The target is a bacterial protein containing a DUF4402 domain, and the sequence used here may be just one domain of it. The binder is a 124-residue nanobody.

Target sequence: MDVRFRVDESLVLQIETPVVDLGMIDPISKEMERRSAIMLTVFANTDWELVVKPSDDFISQNGDVIPINRLSLRVNGEDYVKMERDGVPLLKGGTTPEEGVPVNIDLRLKLTWDDVAGSYSTTLTFTLMRL

Starting nanobody: QVQLQESGGGLVQAGGSLRLSCTVSGRIRSTITMGWFRQAAGKGREFVAAMFWINGGTYHTDSVKGRFTISKDSAKNTMYLQMNSLKPEDTAVYYCAHSRFLGTYMREEKVDNWGQGTQVTVSS

In silico complex, binder last:
Amino acid sequence: MDVRFRVDESLVLQIETPVVDLGMIDPISKEMERRSAIMLTVFANTDWELVVKPSDDFISQNGDVIPINRLSLRVNGEDYVKMERDGVPLLKGGTTPEEGVPVNIDLRLKLTWDDVAGSYSTTLTFTLMRL
Amino acid sequence: QVQLQESGGGLVQAGGSLRLSCTVSGRIRSTITMGWFRQAAGKGREFVAAMFWINGGTYHTDSVKGRFTISKDSAKNTMYLQMNSLKPEDTAVYYCAHSRFLGTYMREEKVDNWGQGTQVTVSS
């Protein structure tokens, strides 16, 4: 008598912070840091990679541009990594603990005096990919 | 860039205990998996235990479950393997392993850095 079964793959990205508003930033400060700006959890029973990609540079209501590489991300207190238009890898792994792998992201934004005043935004897309 | 140094190996009678240490130096990160492997004479290197460093999640292979306990001292950047109820089949060179590939279980091909190993010999 054979006993056969298949375990389904599970790959879940839980996002706890859908919107990040850094508020009003005075360019004289040159830099803004927001700790724990983005909080995610990865659950997996297969090999995975977590990546992030921006929709564009920061674009103002008037079409002014701040390059996306002014934004840096720090995962779980490690080194800051500059964002790139094509995205950046964040983490990779295999089977997670039952409570998941926490991903706490600090953001750092650099401004210059030459940046045009305005309201800027972008959309960050986090993708959890099977390897 | 990451260096691992094992210590605590030696000769012990069956039923005895040893505690292995692995000190991590160089560029130390928290979002890693640390683990122990062992290699008996004439055999391949096999997984023993792993710890997900940031939150302490652990996994032990079945043959050591209940007898071996992986732990850490984050202030000292040191991982431990407490080995109790030792058996002659536990005789091997024990290696500390470090990986940026996260998970409760380590595969040898995913290990980024190895220690030099420490000999554990269990006599009957």
């Amino acid at each position: 008598m054979d006993v056969r079964f298949r375990v389904d793959e599970s790959l879940v990205l839980q996002i706890e912070t859908p919107v990040v508003d850094l508020g009003m930033i005075d360019p004289i400060s040159k830099e803004m840091e927001r700790r724990s700006a983005i909080m995610l959890t990865v659950f997996a029973n297969t090999d995975w990679e977590l990546v992030v990609k921006p929709s564009d540079d920061f674009i103002s209501q008037n079409g002014d541009v701040i390059p996306i590489n002014r934004l840096s991300l720090r995962v779980n207190g490690e080194d800051y990594v500059k964002m790139e238009r094509d995205g950046v890898p964040l983490l990779k792994g295999g089977t997670t603990p039952e409570e998941g792998v926490p991903v706490n992201i600090d953001l750092r934004l650099k401004l210059t005096w030459d940046d045009v005043a305005g309201s800027y935004s972008t959309t960050l897309t986090f993708t959890l990919m099977r390897l | 860039q990451v260096q691992l140094q094992e210590s605590g190996g030696g000769l012990v009678q069956a039923g005895g205990s040893l505690r292995l240490s692995c000190t991590v130096s160089g560029r130390i990160r928290s979002t890693i998996t640390m683990g122990w492997f062992r290699q008996a004479a004439g055999k391949g290197r096999e997984f023993v235990a792993a710890m997900f460093w940031i939150n302490g999640g652990t996994y032990h292979t079945d043959s050591v479950k209940g007898r071996f306990t992986i732990s850490k001292d984050s202030a000292k950047n040191t991982m431990y393997l407490q080995m109790n109820s030792l058996k002659p089949e536990d005789t091997a060179v024990y290696y500390c392993a470090h990986s940026r590939f996260l998970g409760t279980y380590m595969r040898e091909e995913k290990v980024d850095n190895w220690g030099q190993g420490t000999q554990v010999t269990v006599s009957s």

Both chains are numbered sequentially, without an antibody numbering scheme. The site on the target combines strands and loops. One side offers Asn76 and the acidic Glu78 and Asp79. Another runs from Leu91 through a glycine-rich stretch to Pro97, Val101 and Pro102, with Asp47 and Trp48 nearby.

At the start, the nanobody's CDR1 faces Asn76, Glu78 and Asp79, CDR2 rests on the prolines, and CDR3 follows the glycine-rich stretch. Every structure we look at is computed, so each effect on binding is a prediction rather than a measurement.

## Trial 1: position 103

We begin in CDR3 with Gly103 to Asp, and the modelled interface improves. Glycine only grazes the target's Thr95. Aspartate packs against Gly94 and hydrogen-bonds to the Thr95 backbone, while the binder's Thr104 gains contact with Thr96. These gains seem to outweigh putting a negative charge near the target's Asp47. This design becomes the current lead.

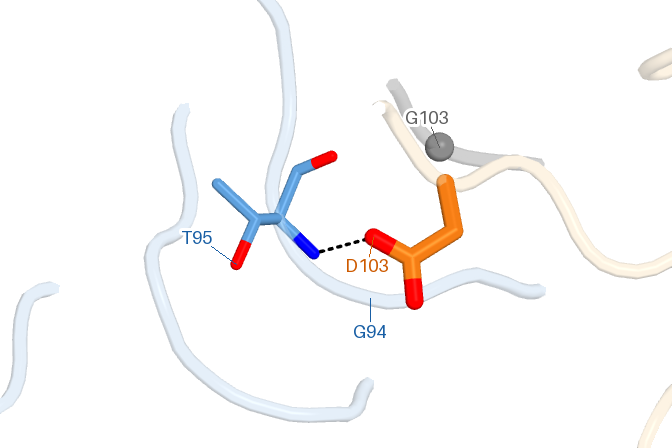
Gly103 to Asp beside the target's Gly94 and Thr95, with the old side chain gray, the new one orange and target residues blue. The close-ups each come from a single predicted structure, whose polar contacts are dashed; a bond that most other predictions lack is treated as absent in the text.

## Trial 2: positions 52 and 54

Next come Phe52 to Ala and Ile54 to Pro in CDR2. The modelled interface deteriorates sharply, and the nanobody can no longer be placed reliably. In the current lead, Phe52 covers the target's Pro97 and Val101, and Ile54 leans on Asn76. Alanine removes the ring and proline constrains the backbone, so either could be responsible.

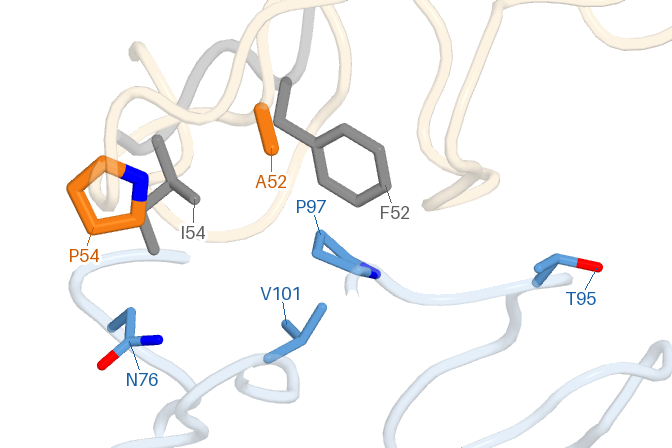
Phe52 to Ala and Ile54 to Pro, with the target's Asn76, Pro97 and Val101.

## Trial 3: position 101

With Phe101 to Arg in CDR3, the modelled interface deteriorates badly. Phenylalanine lies against the target's Asp47, Lys92, Gly93 and Gly94. Arginine forms a salt bridge with Asp47 and a hydrogen bond to the Gly93 backbone, but keeps the packing only at Lys92 and Gly93.

CDR1 shifts too: its Thr31 loses Asn76 and Leu91, and its Arg29 gives up a salt bridge with Glu78 and approaches the target's like-charged Arg74. A flat ring apparently suits this glycine-rich surface better than a flexible, charged chain.

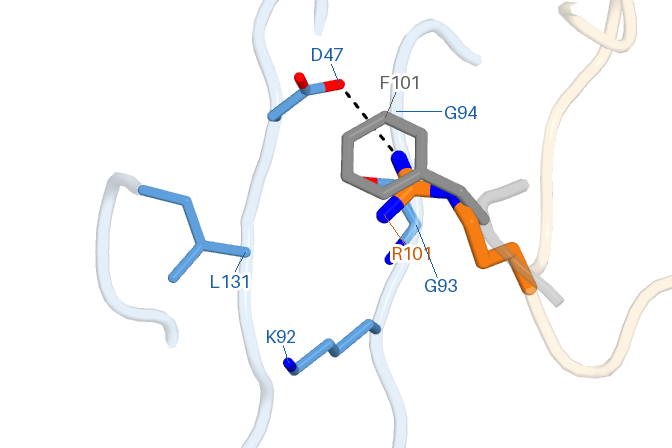
Phe101 to Arg, with the target's Asp47, Lys92, Gly93 and Gly94.

## Trial 4: positions 27 and 101

Now we pair Arg27 to Lys in CDR1 with Phe101 to Leu. The modelled interface deteriorates severely, leaving no dependable pose. Lysine keeps the charge that Arg27 uses to pair with the target's Asp79, and leucine keeps hydrophobicity but lacks a flat face. The missing ring is a plausible cause, though we cannot clear the lysine.

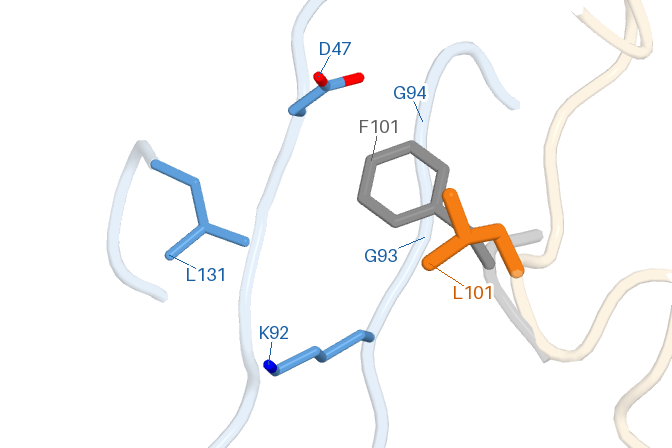
Phe101 to Leu, with the target's Asp47 and Lys92 to Gly94.

## Trial 5: position 110

Lys110 to Tyr, late in CDR3, leaves the modelled interface essentially unchanged. Both side chains only brush the target's Asp47, which probably explains why such different chemistry matters so little. The current lead keeps its lysine.

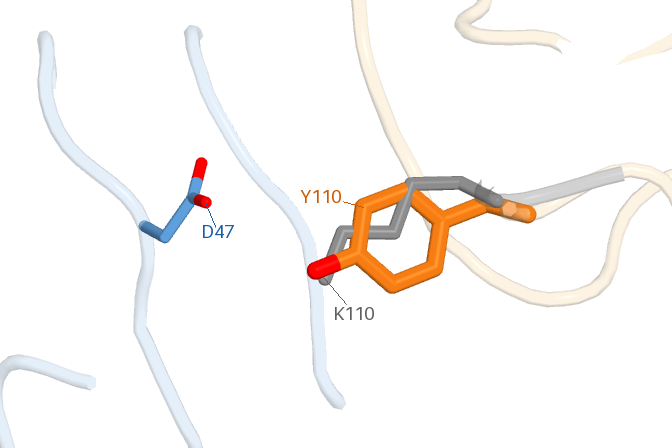
Lys110 to Tyr near the target's Asp47.

## Trial 6: positions 52 and 103

Under Phe52 to Ile and Asp103 to Leu, the modelled interface deteriorates steeply and the binding position becomes uncertain. Isoleucine offers the target's Pro97 and Val101 no ring, and leucine's side chain cannot hydrogen-bond to the Thr95 backbone. This pair does not tell us which change costs more.

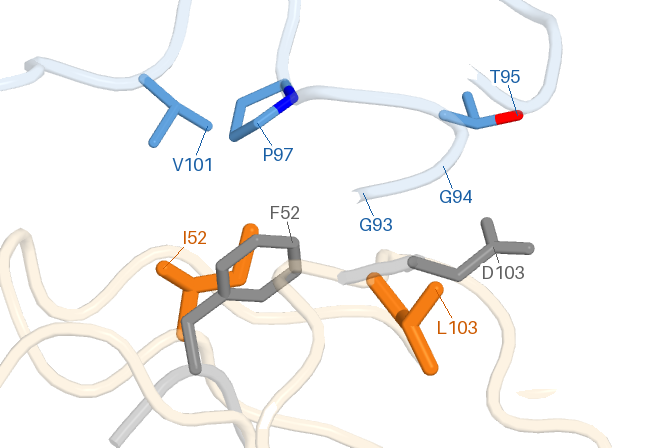
Phe52 to Ile and Asp103 to Leu, with the target's Gly94, Thr95, Pro97 and Val101.

## Trial 7: positions 30 and 101

Here the mutations are Ser30 to Asn in CDR1 and Phe101 to Thr. The modelled interface deteriorates greatly, with no trustworthy arrangement of the chains. In the current lead, Ser30 hydrogen-bonds to the target's Asn76 backbone and, through its own backbone, to Glu78. Asparagine may crowd that spot, while threonine is probably too small to cover the surface under Phe101.

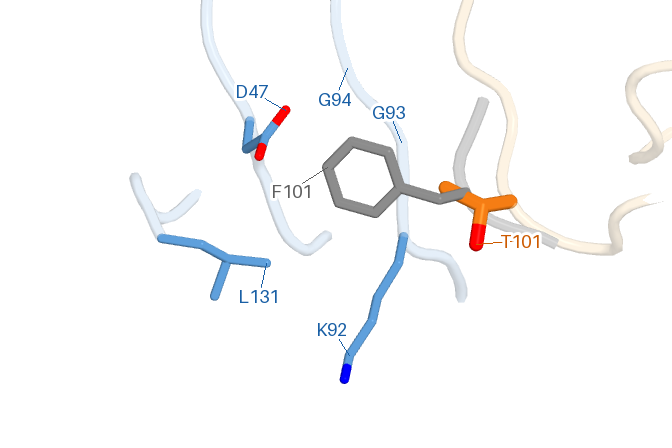
Phe101 to Thr, with the target's Asp47 and Lys92 to Gly94.

## Trial 8: positions 52 and 107

We combine Phe52 to Tyr with Arg107 to Gly in CDR3, and the modelled interface deteriorates heavily. No convincing complex emerges. Tyrosine retains the ring that meets the target's Pro97 and Val101 but adds a hydroxyl. Glycine removes the salt bridge to Asp47 and may loosen the loop, so we cannot conclude that tyrosine alone is harmful.

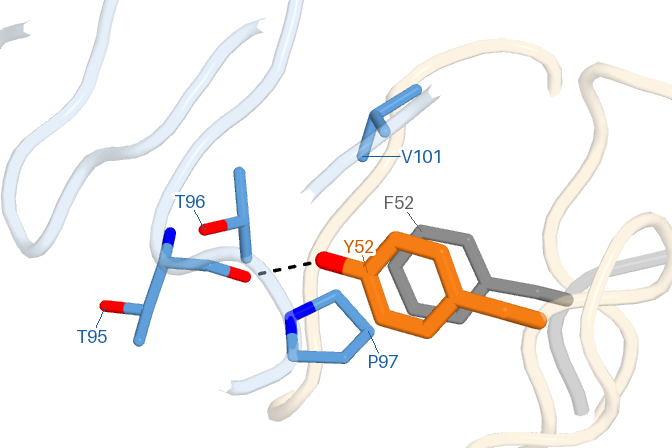
Phe52 to Tyr, with the target's Thr95, Thr96, Pro97 and Val101.

## Trial 9: position 105

When CDR3 takes Tyr105 to Lys, the modelled interface improves. Neither residue touches the target consistently, and the binder's Arg29 even loses its salt bridge with Glu78, so the contacts do not explain the gain. Lys105 joins Asp103 in the current lead.

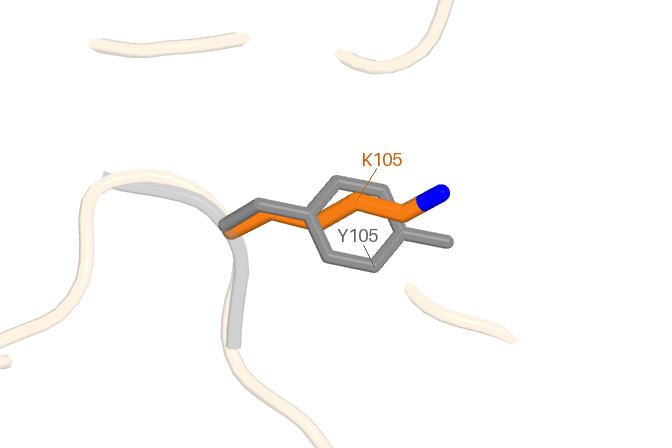
Tyr105 to Lys, with no target residue close enough to be drawn.

## Trial 10: positions 52 and 59

Back in CDR2, we try Phe52 to Ser with Tyr59 to Trp. The modelled interface deteriorates by a wide margin. Both original rings rest on the target's Pro97, and neither replacement holds a lasting contact.

The binder's Ile32 now meets Glu78 and Leu91, and Ile54 meets Val75, but Ser30 and Thr31 lose their hydrogen bonds to Asn76. This suggests that the nanobody settles differently once CDR2 lets go of the proline.

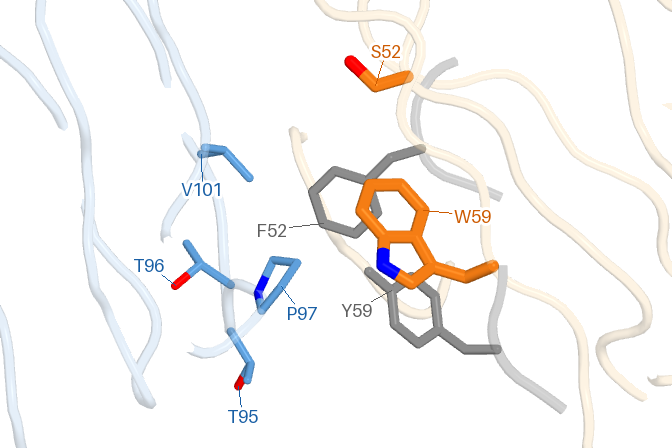
Phe52 to Ser and Tyr59 to Trp, with the target's Pro97 and Val101.

## Trial 11: position 103

Asp103 to Ile is tested on its own, and the modelled interface deteriorates drastically, with the pose left unresolved. Isoleucine removes the like-charge pairing with the target's Asp47, but it also brings nonpolar bulk to Gly94 and cannot replace the hydrogen bond to Thr95. Exposed backbone here appears to want a polar partner.

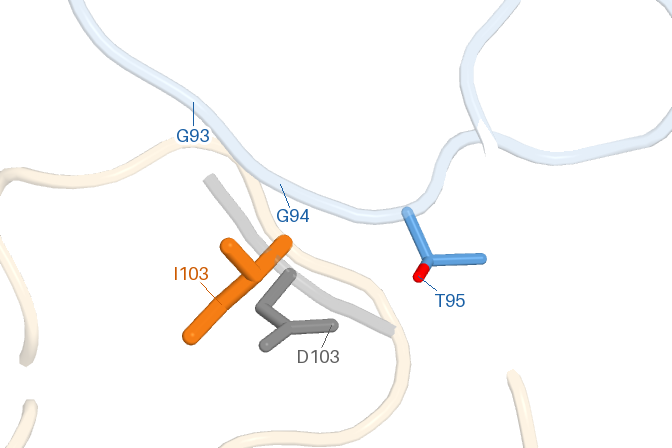
Asp103 to Ile, with the target's Gly93, Gly94 and Thr95.

## Trial 12: positions 31 and 54

With Thr31 to Asn in CDR1 and Ile54 to Leu in CDR2, the modelled interface improves. Asn31 preserves threonine's hydrogen bonds to the target's Asn76 and Glu78 and its packing on Leu91. It also reaches the Val75 backbone and packs against Asn76 and Glu78, as suits a longer side chain that can both donate and accept hydrogen bonds.

Leu54 touches Asn76 and Pro102, just as isoleucine does. The contacts point toward Asn31, but neither mutation is tested alone. Both enter the current lead.

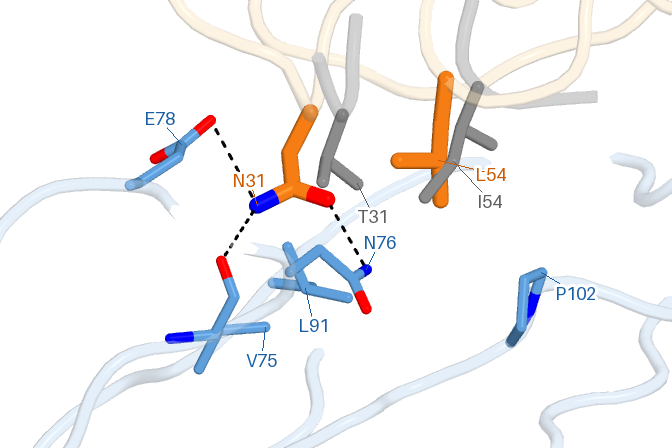
Thr31 to Asn and Ile54 to Leu, with the target's Val75, Asn76, Glu78, Leu91 and Pro102.

## Trial 13: position 103

After Asp103 to Thr, the modelled interface holds about steady. Threonine keeps the packing on the target's Gly94 and the hydrogen bond to the Thr95 backbone. The like charge near Asp47 disappears, as does the contact between the binder's Thr104 and Thr96.

Taken with glycine and isoleucine, this suggests that a compact hydrogen-bonding side chain matters here more than charge does. The current lead retains aspartate.

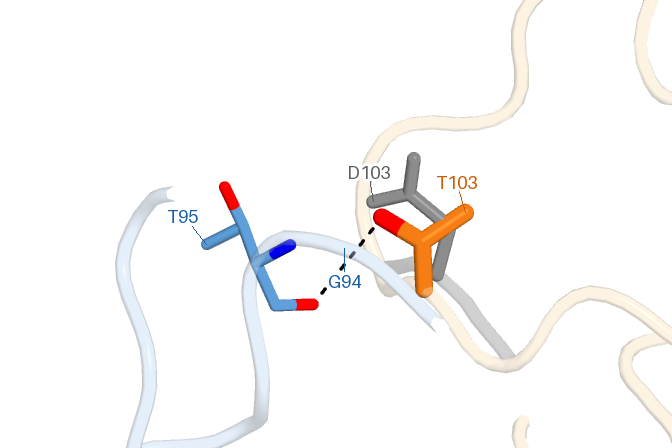
Asp103 to Thr, with the target's Gly94 and Thr95.

## Trial 14: positions 57 and 104

Gly57 to Ala in CDR2 comes with Thr104 to Leu in CDR3, and the modelled interface improves. Alanine's methyl group reaches the target's Pro97, where glycine has no stable contact. Leu104 keeps the backbone hydrogen bond with Thr95 and the packing on Pro97, but loses Thr96.

Elsewhere, the binder's Leu102 gains Trp48 and Lys105 gains Thr95, while Tyr59 leaves Pro97 and Phe101 leaves Gly94. A better nonpolar fit around the proline may be the reason, although the credit belongs to the pair. Both are carried into the current lead.

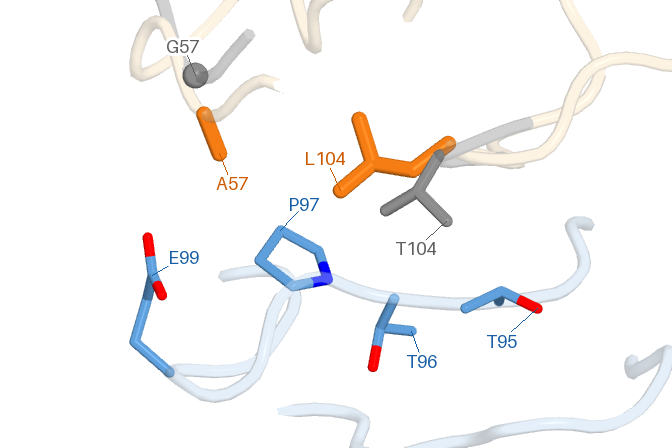
Gly57 to Ala and Thr104 to Leu, with the target's Thr95, Thr96 and Pro97.

## Trial 15: position 102

For Leu102 to Thr in CDR3, the modelled interface deteriorates sharply, and no reliable pose is found. Leucine packs against the target's Trp48 and Leu91, while its backbone hydrogen-bonds with the backbone of Lys92 and Gly94. Threonine could in principle make those same bonds, so its shorter, more polar side chain probably fails to fill the hydrophobic patch.

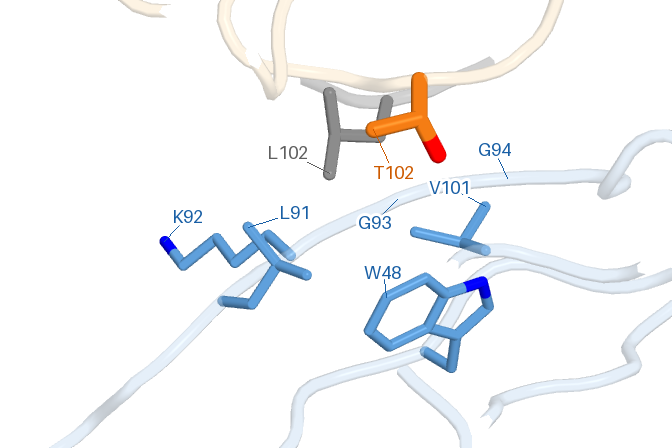
Leu102 to Thr, with the target's Trp48, Leu91, Lys92 and Gly94.

## What this target wants

The best design overall is the one from trial 14. It carries Thr31 to Asn, Ile54 to Leu, Gly57 to Ala, Gly103 to Asp, Thr104 to Leu and Tyr105 to Lys. Its modelled interface is confidently placed and far better than the starting one.

Final nanobody: QVQLQESGGGLVQAGGSLRLSCTVSGRIRSNITMGWFRQAAGKGREFVAAMFWLNGATYHTDSVKGRFTISKDSAKNTMYLQMNSLKPEDTAVYYCAHSRFLDLKMREEKVDNWGQGTQVTVSS

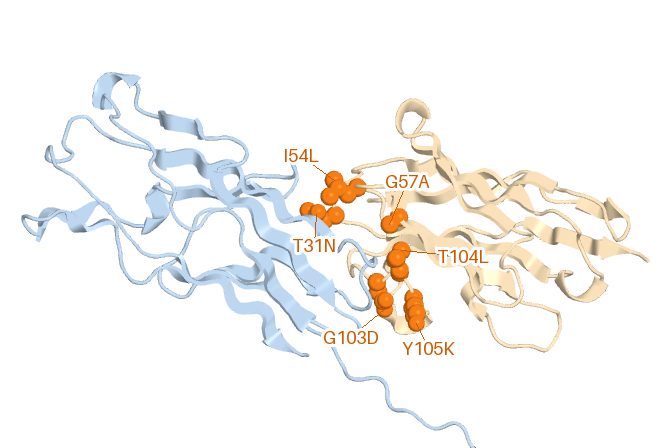
The whole final complex, with the target pale blue, the binder pale orange and side chains that differ from the start as orange spheres.

The predictions favor a CDR3 that pairs its backbone with the target's Lys92, Gly94 and Thr95. Single mutations give the clearest guidance: keep the flat ring of Phe101, the hydrophobic Leu102 against Trp48 and Leu91, and a small polar residue, aspartate or threonine, at 103. Lysine is preferred to tyrosine at 105 for unclear reasons, while 110 accepts either.

Around the target's Pro97, Val101 and Pro102, the models favor nonpolar packing from the binder's Phe52, Leu54, Ala57 and Leu104. Every design that replaces Phe52 fares far worse, though each also carries another mutation. Toward Asn76 and Glu78, the favored design presents hydrogen-bonding groups from Ser30 and Asn31. It also retains salt bridges from Arg27 and Arg29 to Asp79, Arg100 to Glu78, and Arg107 to Asp47, although none is tested in isolation.

Above all, the predictions argue against trading the ring at binder position 101 for a charge, putting a shorter polar residue at 102, or placing nonpolar bulk at 103.